# Recognizing the Obg domain with a helical minibinder

A surface that mixes exposed hydrophobic side chains with lysines, amides and open backbone poses a double problem: a partner must cover the greasy groups without stranding the polar ones. The Obg domain of the GTPase Obg from Orientia tsutsugamushi offers such a site, built largely from loops.

Target sequence: MQFIDEAKIFIKGGNGGDGCVSFRREKFVPNGGPDGGNGGCGGDIIFIGDRHLNTLINFKFKQHFLAQNGRAGAGNNRTGKSGQNLVLKVPVGTQILSNNKEHVIFDLTKDGQEFIIIRGGKGGLGNTYFKSSINQKPRKNTVGEIGDSMWVWLHLKLL

Starting binder, 91 residues: SPEITPDMSAAQLMAALKAIFMELKSGKVSNKKLLRMLFKILKVLMKIKNMPDKMPGGDDDDDDDDYPNLSDAEVLKVITTLHMMISKVLQ

The two are predicted to dock like this:
């Protein structure tokens, strides 16, 4: 009879940061055009197979895994910093299953094998993006995209 | 309740694990508190094995009620897994 080590976890990609509304201020020049930068992307959720691991025990102690959010954009066309990816190391031989266990999302069969299960949300657009011949000083931005989230099962067959 | 310290040997961790098992059987201690103690055992064991063990996304840690609400049977599985891991070190 096979023994299966398993864990149920919640994973979420990071949210994108908001775009910035900002305008240049230069010496001897009245209010300049837009200079708001975009927000950064949220971090991804990445599984990596690790041959030195042989149990899912770490996932028994923590069930929620959230990648870092991206930061908002800033003036001077500065893009916000992207959020750090969250790397989840699992034993080689771990299967990632959907919440209802009907689908194998991915099977990590090799040491060092990576799988991006959730990409982080895109950063929002700063007002510089909206500059046009008709609207030379736009005051519009967009918000960052919310990162996707899901419950998954991790299954590892033990010999 | 046993106190787990970073300088414990594998034999001392096994004794603490057995004490935690007795607390599970008594029902006098919540399963979240048992998991907190079991995680401390795992951290010390990983240090003995000289293995990196940082929990992914555990920045931070908060802590108190971050541990999942596991059943007695699930906590027993964690205890059994730690027992096997410590036993390998003691061989």
């Amino acid at each position: 009879m096979q023994f299966i080590d398993e864990a149920k976890i919640f994973i979420k990609g990071g949210n994108g940061g908001d775009g910035c509304v900002s305008f240049r201020r230069e010496k001897f020049v009245p209010n300049g055009g837009p200079d708001g930068g975009n927000g950064g992307c949220g971090g991804d959720i990445i599984f990596i197979g690790d041959r030195h691991l042989n149990t899912l025990i770490n996932f028994k102690f923590k069930q929620h895994f959230l990648a870092q959010n991206g930061r908002a954009g800033a003036g001077n066309n500065r893009t916000g910093k992207s959020g750090q990816n969250l790397v989840l190391k699992v034993p080689v031989g771990t299967q990632i299953l959907s919440n209802n266990k009907e689908h194998v999302i991915f099977d990590l069969t090799k040491d060092g094998q990576e799988f991006i299960i959730i990409r982080g949300g895109k950063g929002g657009l700063g007002n510089t993006y909206f500059k046009s011949s008709i609207n030379q000083k736009p005051r519009k931005n967009t918000v960052g995209e919310i990162g996707d989230s899901m419950w998954v099962w991790l299954h590892l067959k033990l010999l | 309740s046993p106190e787990i310290t970073p300088d414990m040997s594998a034999a001392q961790l096994m004794a603490a694990l057995k004490a935690i098992f007795m607390e599970l059987k008594s029902g006098k201690v919540s399963n979240k508190k048992l998991l907190r103690m079991l995680f401390k055992i795992l951290k010390v064991l990983m240090k003995i094995k000289n293995m990196p063990d940082k929990m992914p996304g555990g920045d931070d840690d908060d802590d108190d009620d971050d541990y999942p609400n596991l059943s007695d049977a699930e906590v027993l599985k964690v205890i059994t897994t730690l027992h096997m891991m410590i036993s390998k070190v003691l061989q």

Nothing here is measured in a laboratory; every structure and outcome is computed. Each variant makes one or more swaps in the working design, the best sequence so far. Residues belong to the binder unless marked as the target's.

## Helix 2 and the loop around target F61

The first variant is F39H, in helix 2, where the phenylalanine rests against target F61. Think of F39H as a predicted upgrade to binding; it joins the working design. Histidine keeps the ring contact, and T81 gains one with target I4. A smaller, more polar ring may suit this spot, though the contacts do not settle why.

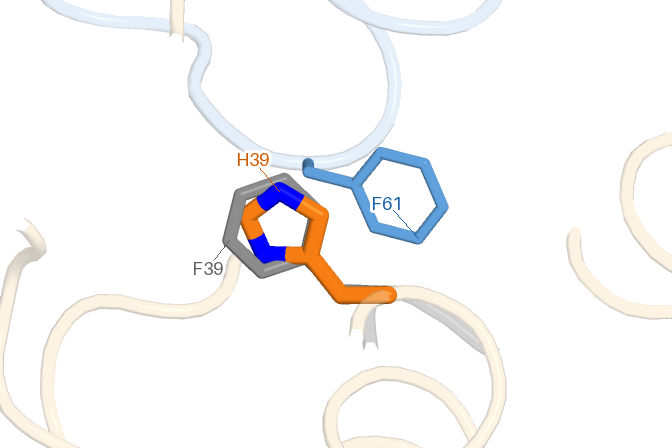
F39H beside target F61, with the old side chain gray, the new one orange and target residues blue. Only one of the repeated predictions is pictured each time, with dashes for its possible hydrogen bonds; the text follows the consensus of the predictions, so the two can differ.

P68W replaces a loop proline that lies against target F61 and Q63. Engineered into the working design, it is predicted to loosen binding greatly and is set aside. No reliable bound arrangement emerges. Perhaps the loop, in this sequence context, cannot settle around an indole.

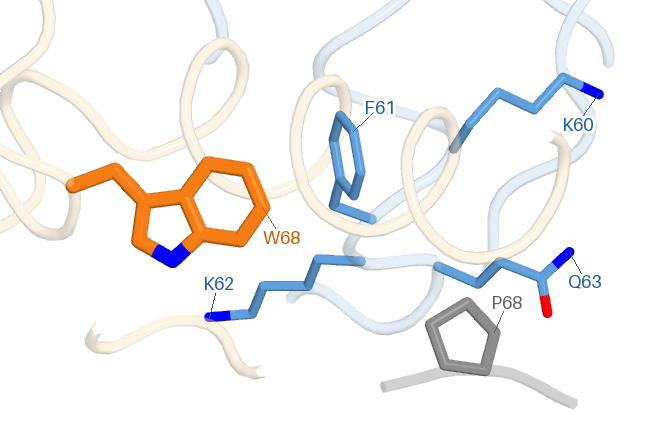
P68W overlaid on the earlier pose, with target K60, F61, K62 and Q63.

L38F/P56V/P68V/L82A alters L38 and P68, both on target F61, along with P56, which grazes target F65 and L88, and L82, on target I57. Computed affinity turns out far lower. The binder cannot be placed with confidence, and no single swap can be blamed.

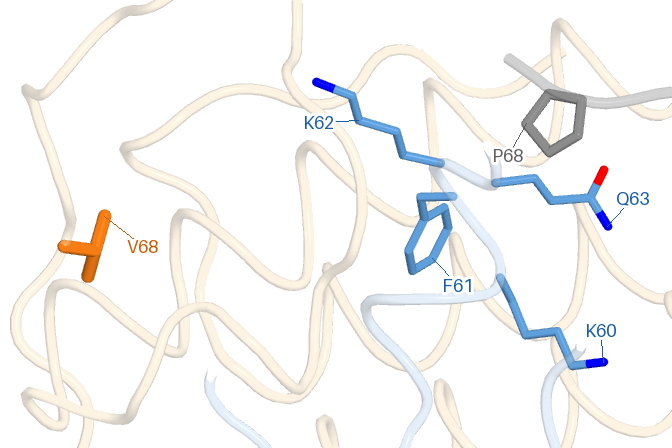
P68V superimposed on the earlier pose, near target K60 through Q63.

M55F/P68E changes a methionine that brushes target N58 and the proline on target F61 and Q63. What the pair does to predicted binding is weaken it sharply. The pose is uncertain. More charge on an already acidic loop could be unhelpful, but so could the rigid ring.

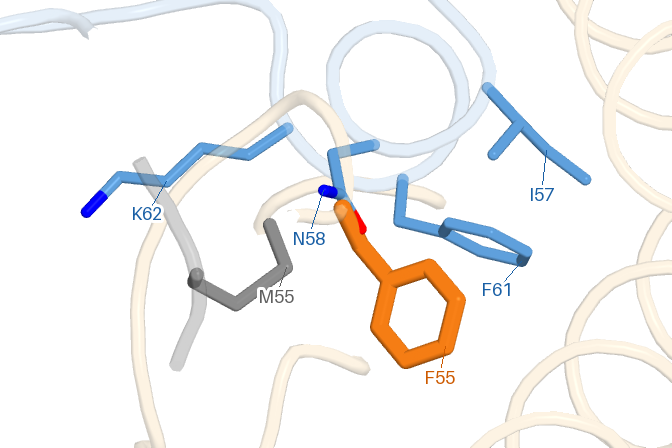
M55F laid onto the earlier pose, with target I57, N58, F61 and K62.

## The target's N-terminus and N58

K54A/T80M replaces a loop lysine with no steady partner and a helix 3 threonine that just reaches target Q2. This pair counts as a predicted upgrade to binding, and both swaps are carried forward. The backbone of A54 hydrogen-bonds to target N58, M80 and M84 meet target F3, and T81 trades target I4 for T55. Either the hydrogen bond or the nonpolar cover on target F3 could account for the gain.

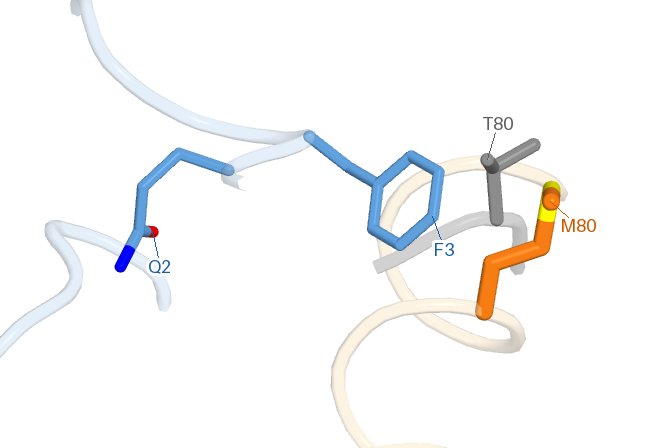
T80M beside target Q2 and F3.

## The target's central loop

L35R/L38P/G57A/L70R changes two leucines on target F61, a glycine skimming target K62 and L86, and a leucine against target K60. Built into the working design, the set loosens modelled binding severely and is dropped. No dependable pose results. Proline probably disrupts helix 2, and arginine is a poor match for a lysine neighbor, but these effects are not separated.

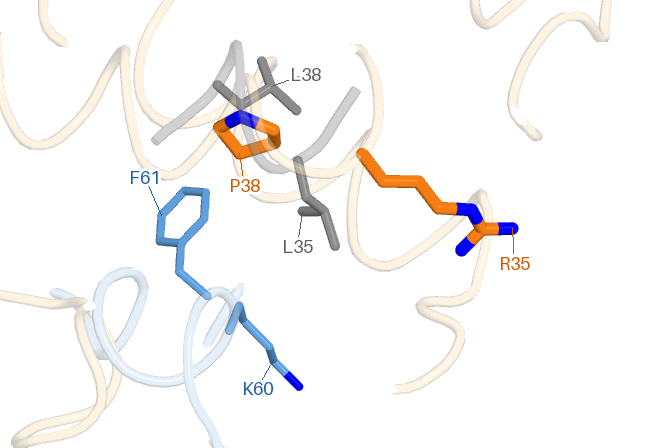
L35R and L38P overlaid on the earlier pose, with target K60 and F61.

L42N/P68W replaces a leucine touching target I57 and F61 and the proline on target F61. Predicted affinity after these swaps is far lower, so the working design stands. With the complex unresolved, there are no contacts to explain the loss.

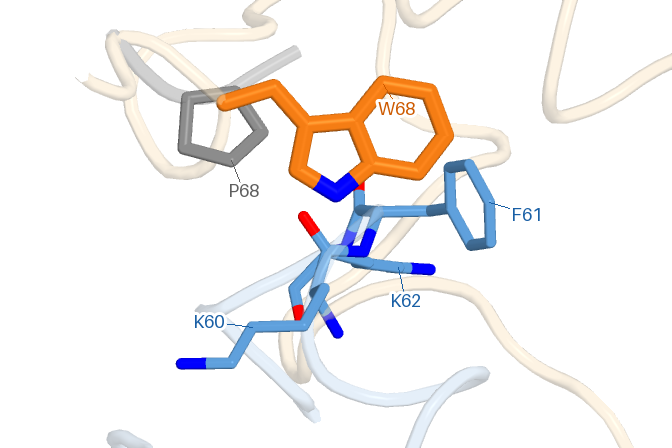
P68W superimposed on the earlier pose, near target K60, F61 and K62.

M37L/L42N/N50G/P68W combines that same pair with swaps at M37 and N50, neither in steady contact with the target. What the four do to predicted binding is strengthen it, and all enter the working design. N42 hydrogen-bonds to target N58 while still touching target F61. W68 lies against target K8, Q63 and W151, pairs backbone to backbone with target F61, and hydrogen-bonds to the backbone of target K62. Elsewhere, D53 forms a salt bridge with target K89, H39 reaches target K62 and P56 meets target F59, while L38, V78 and T81 give up some contact.

Only M37L/N50G distinguishes this variant from the previous one, yet neither new residue engages the target. One or both presumably act indirectly; glycine, for instance, might let the loop turn so that the tryptophan can seat.

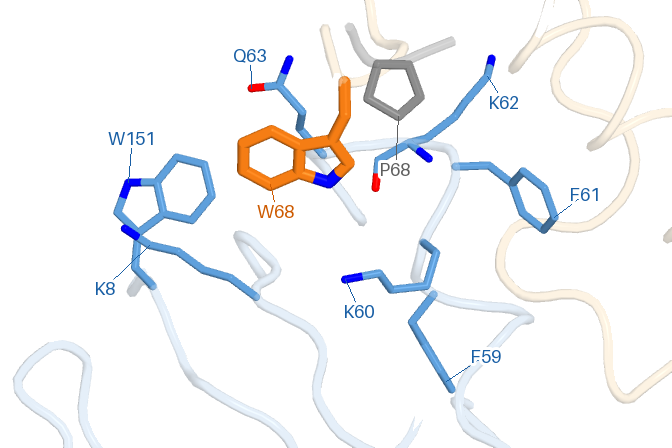
P68W among target K8, F59 through Q63, and W151.

## The helical face over target I57 and F61

L35K/L82F replaces leucines that touch target F61 and I57, respectively. Think of it as a large predicted downgrade to binding. K35 only grazes target F61, while F82 spans target I57 and F61; H39 and Y67 both lose target K62. The charge may cover the ring poorly, or the added bulk may displace the binder.

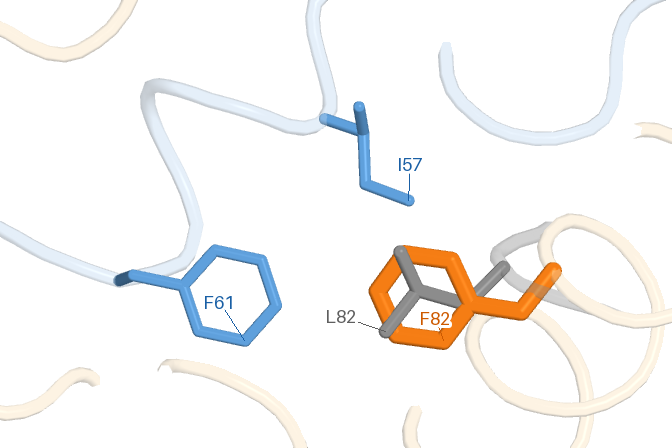
L82F beside target I57 and F61.

In L38I/D60I/V78L/M85V, the original L38 grazes target F61, the D60 backbone hydrogen-bonds to target K62, V78 contacts target I4, I57 and F61, and M85 touches target I57. Introduced together, the swaps are expected to loosen binding greatly. I38 gains a hold on target F61, but I60 loses the hydrogen bond, L78 shifts to target K60, and V85 only skims target N54 and T55. Uncovering target I57 is one plausible cost.

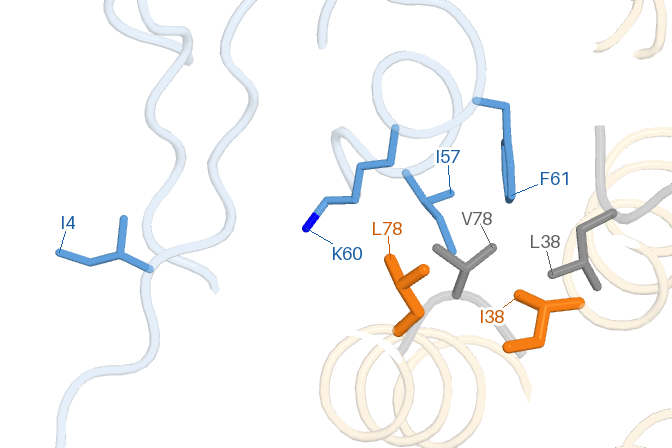
V78L and L38I with target I4, I57, K60 and F61.

H39K/G57V changes the histidine on target F61 and K62 and a glycine lightly touching target L86. Modelled affinity turns out much lower. V57 settles against target L86, but K39 keeps only target F61, and the D53 salt bridge disappears. Lysine may be repelled by target K62, or valine may restrict the loop.

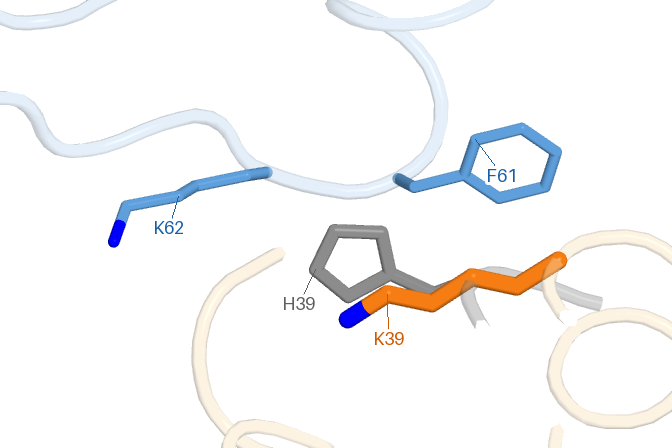
H39K beside target F61 and K62.

T81W enlarges a helix 3 threonine that sits against target I4 and I57. Its predicted effect is to weaken binding substantially. The indole meets target T55 and I57, and M55 gains hydrophobic partners, but L35 leaves target F61 and the D53 salt bridge breaks. Such distant changes suggest that the bulk shifts the whole binder.

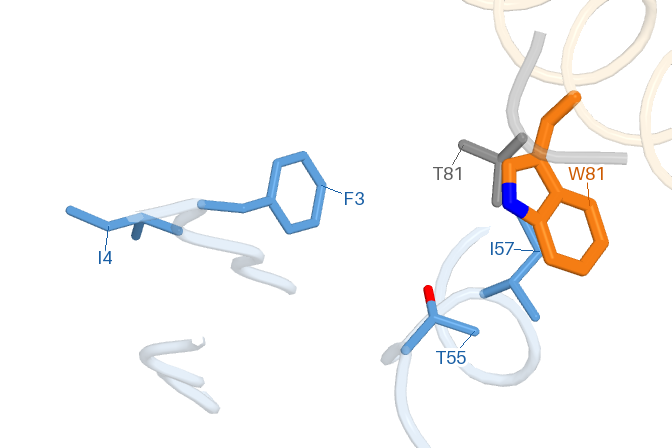
T81W with target F3, I4, T55 and I57.

## The backbone edge at target Q63 and H64

D66K reverses the charge of an aspartate that touches target K62, pairs with the backbone of target Q63, and hydrogen-bonds to both backbone and side chain of target H64. Read D66K as a steep downgrade in computed binding. K66 merely brushes target K62, and Y67 also loses its hydrogen bond to target Q63. The short carboxylate probably anchors this stretch, accepting hydrogen bonds as a lysine side chain cannot.

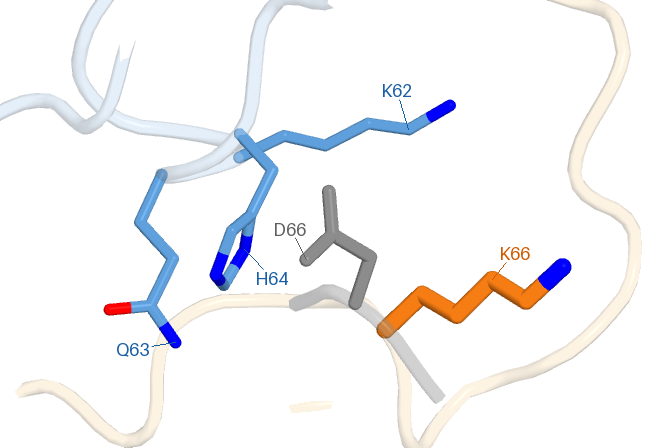
D66K beside target K62, Q63 and H64.

## Helices 2 and 3, from target F3 to F61

L35V/H39K/K77Q/T81Q alters L35 on target F61, H39 on target F61 and K62, K77 at the fringe of target F3 and I4, and T81 on target I4 and I57. Placed in the working design, the set loosens predicted binding markedly. Both glutamines engage target I4, with Q81 hydrogen-bonding to its backbone. However, V35 hardly reaches target F61, K39 lacks the contact with target K62, and the D53 salt bridge and D66 backbone pairing vanish. The losses apparently outweigh the local gains.

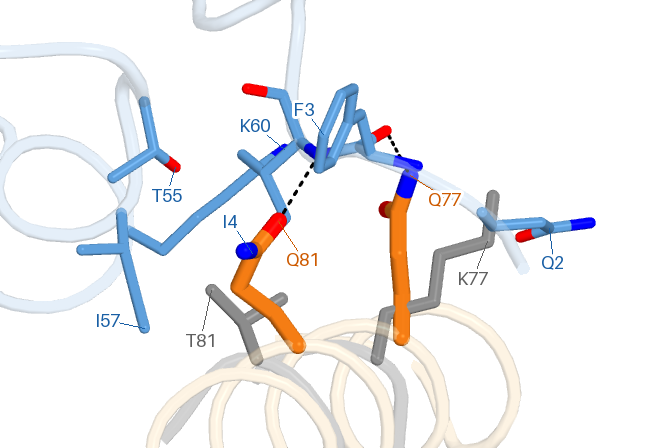
T81Q and K77Q with target Q2, F3, I4, T55, I57 and K60.

N42W/T81F/M84L/M85H replaces the asparagine at target N58 and F61, the threonine at target I4 and I57, and the methionines on target F3 and I57. Expected affinity following these swaps is far lower. W42 keeps a hydrogen bond to target N58 and F81 adds target T55, but L84 and H85 have no steady partners, and L35 and D53 lose their holds on target F61 and K89. The larger rings may prop the helices away.

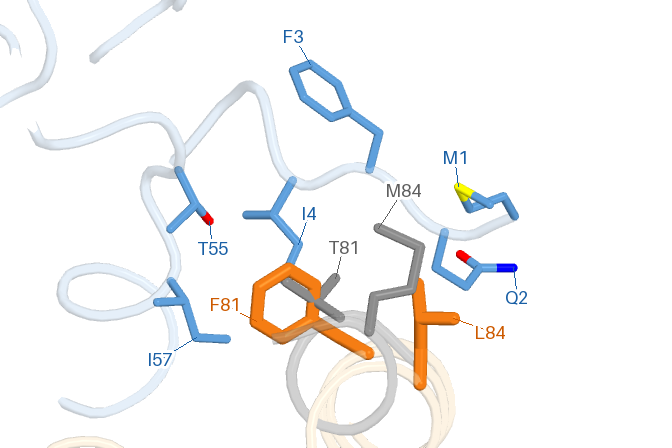
T81F and M84L with target M1 through I4, T55 and I57.

L35M exchanges the leucine on target F61 for an unbranched side chain of similar size. What it does to modelled binding is weaken it greatly. M35 still touches target F61, yet H39, D53 and M55 lose contacts with target K62, K89 and N58, respectively. The local contact does not explain so large a change; leucine's branched shape may help orient the binder.

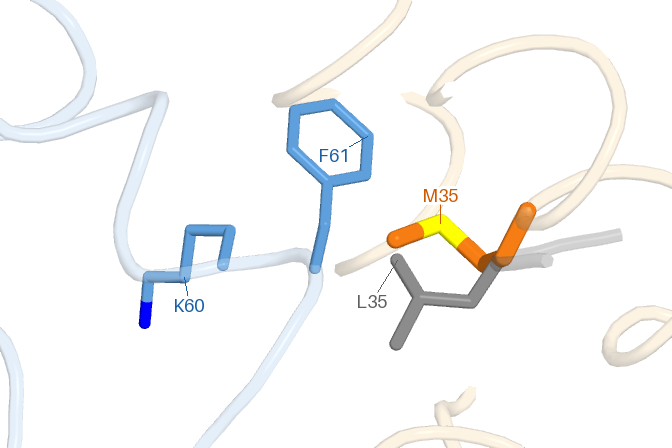
L35M beside target K60 and F61.

## The whole interface

The best design overall carries M37L/F39H/L42N/N50G/K54A/P68W/T80M. It is predicted to bind far better than the start, with a confidently modelled interface.

Final sequence: SPEITPDMSAAQLMAALKAIFMELKSGKVSNKKLLRLLHKINKVLMKIKGMPDAMPGGDDDDDDDDYWNLSDAEVLKVIMTLHMMISKVLQ

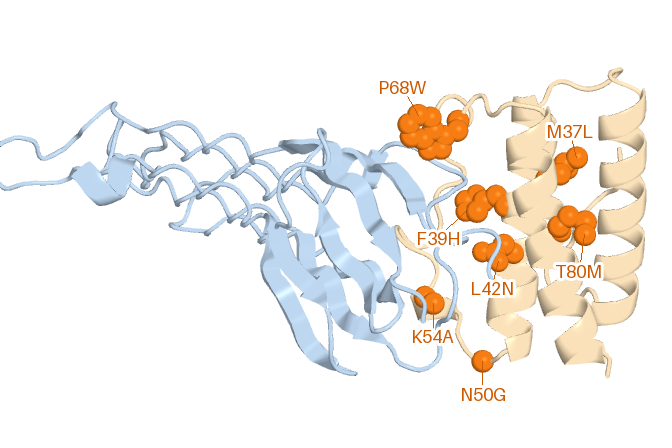
The final complex, with the target pale blue, the binder pale orange and side chains that differ from the start as orange spheres.

The predictions favor a closely fitted hydrophobic center. Target F61 is best surrounded by leucine at 35, histidine at 39 and asparagine at 42, which also hydrogen-bonds to target N58. Compact V78 and T81, with L82 and M85, cover target I57, while methionines at 80 and 84 cover target F3.

Around that center, they favor a loop that satisfies polar groups: aspartate at 66 for target Q63 and H64, aspartate at 53 for target K89, and the A54 backbone for target N58. Tryptophan at 68 extends the interface to target W151, but is favored only in the company of L37, N42 and G50.

They disfavor a bulky ring at 81, lysine at 66 and even methionine at 35. Positive charge at 35 or 39 also looks unwise, though it appears only alongside other swaps. Above all, they argue against gaining a local contact at the expense of the loop's polar network.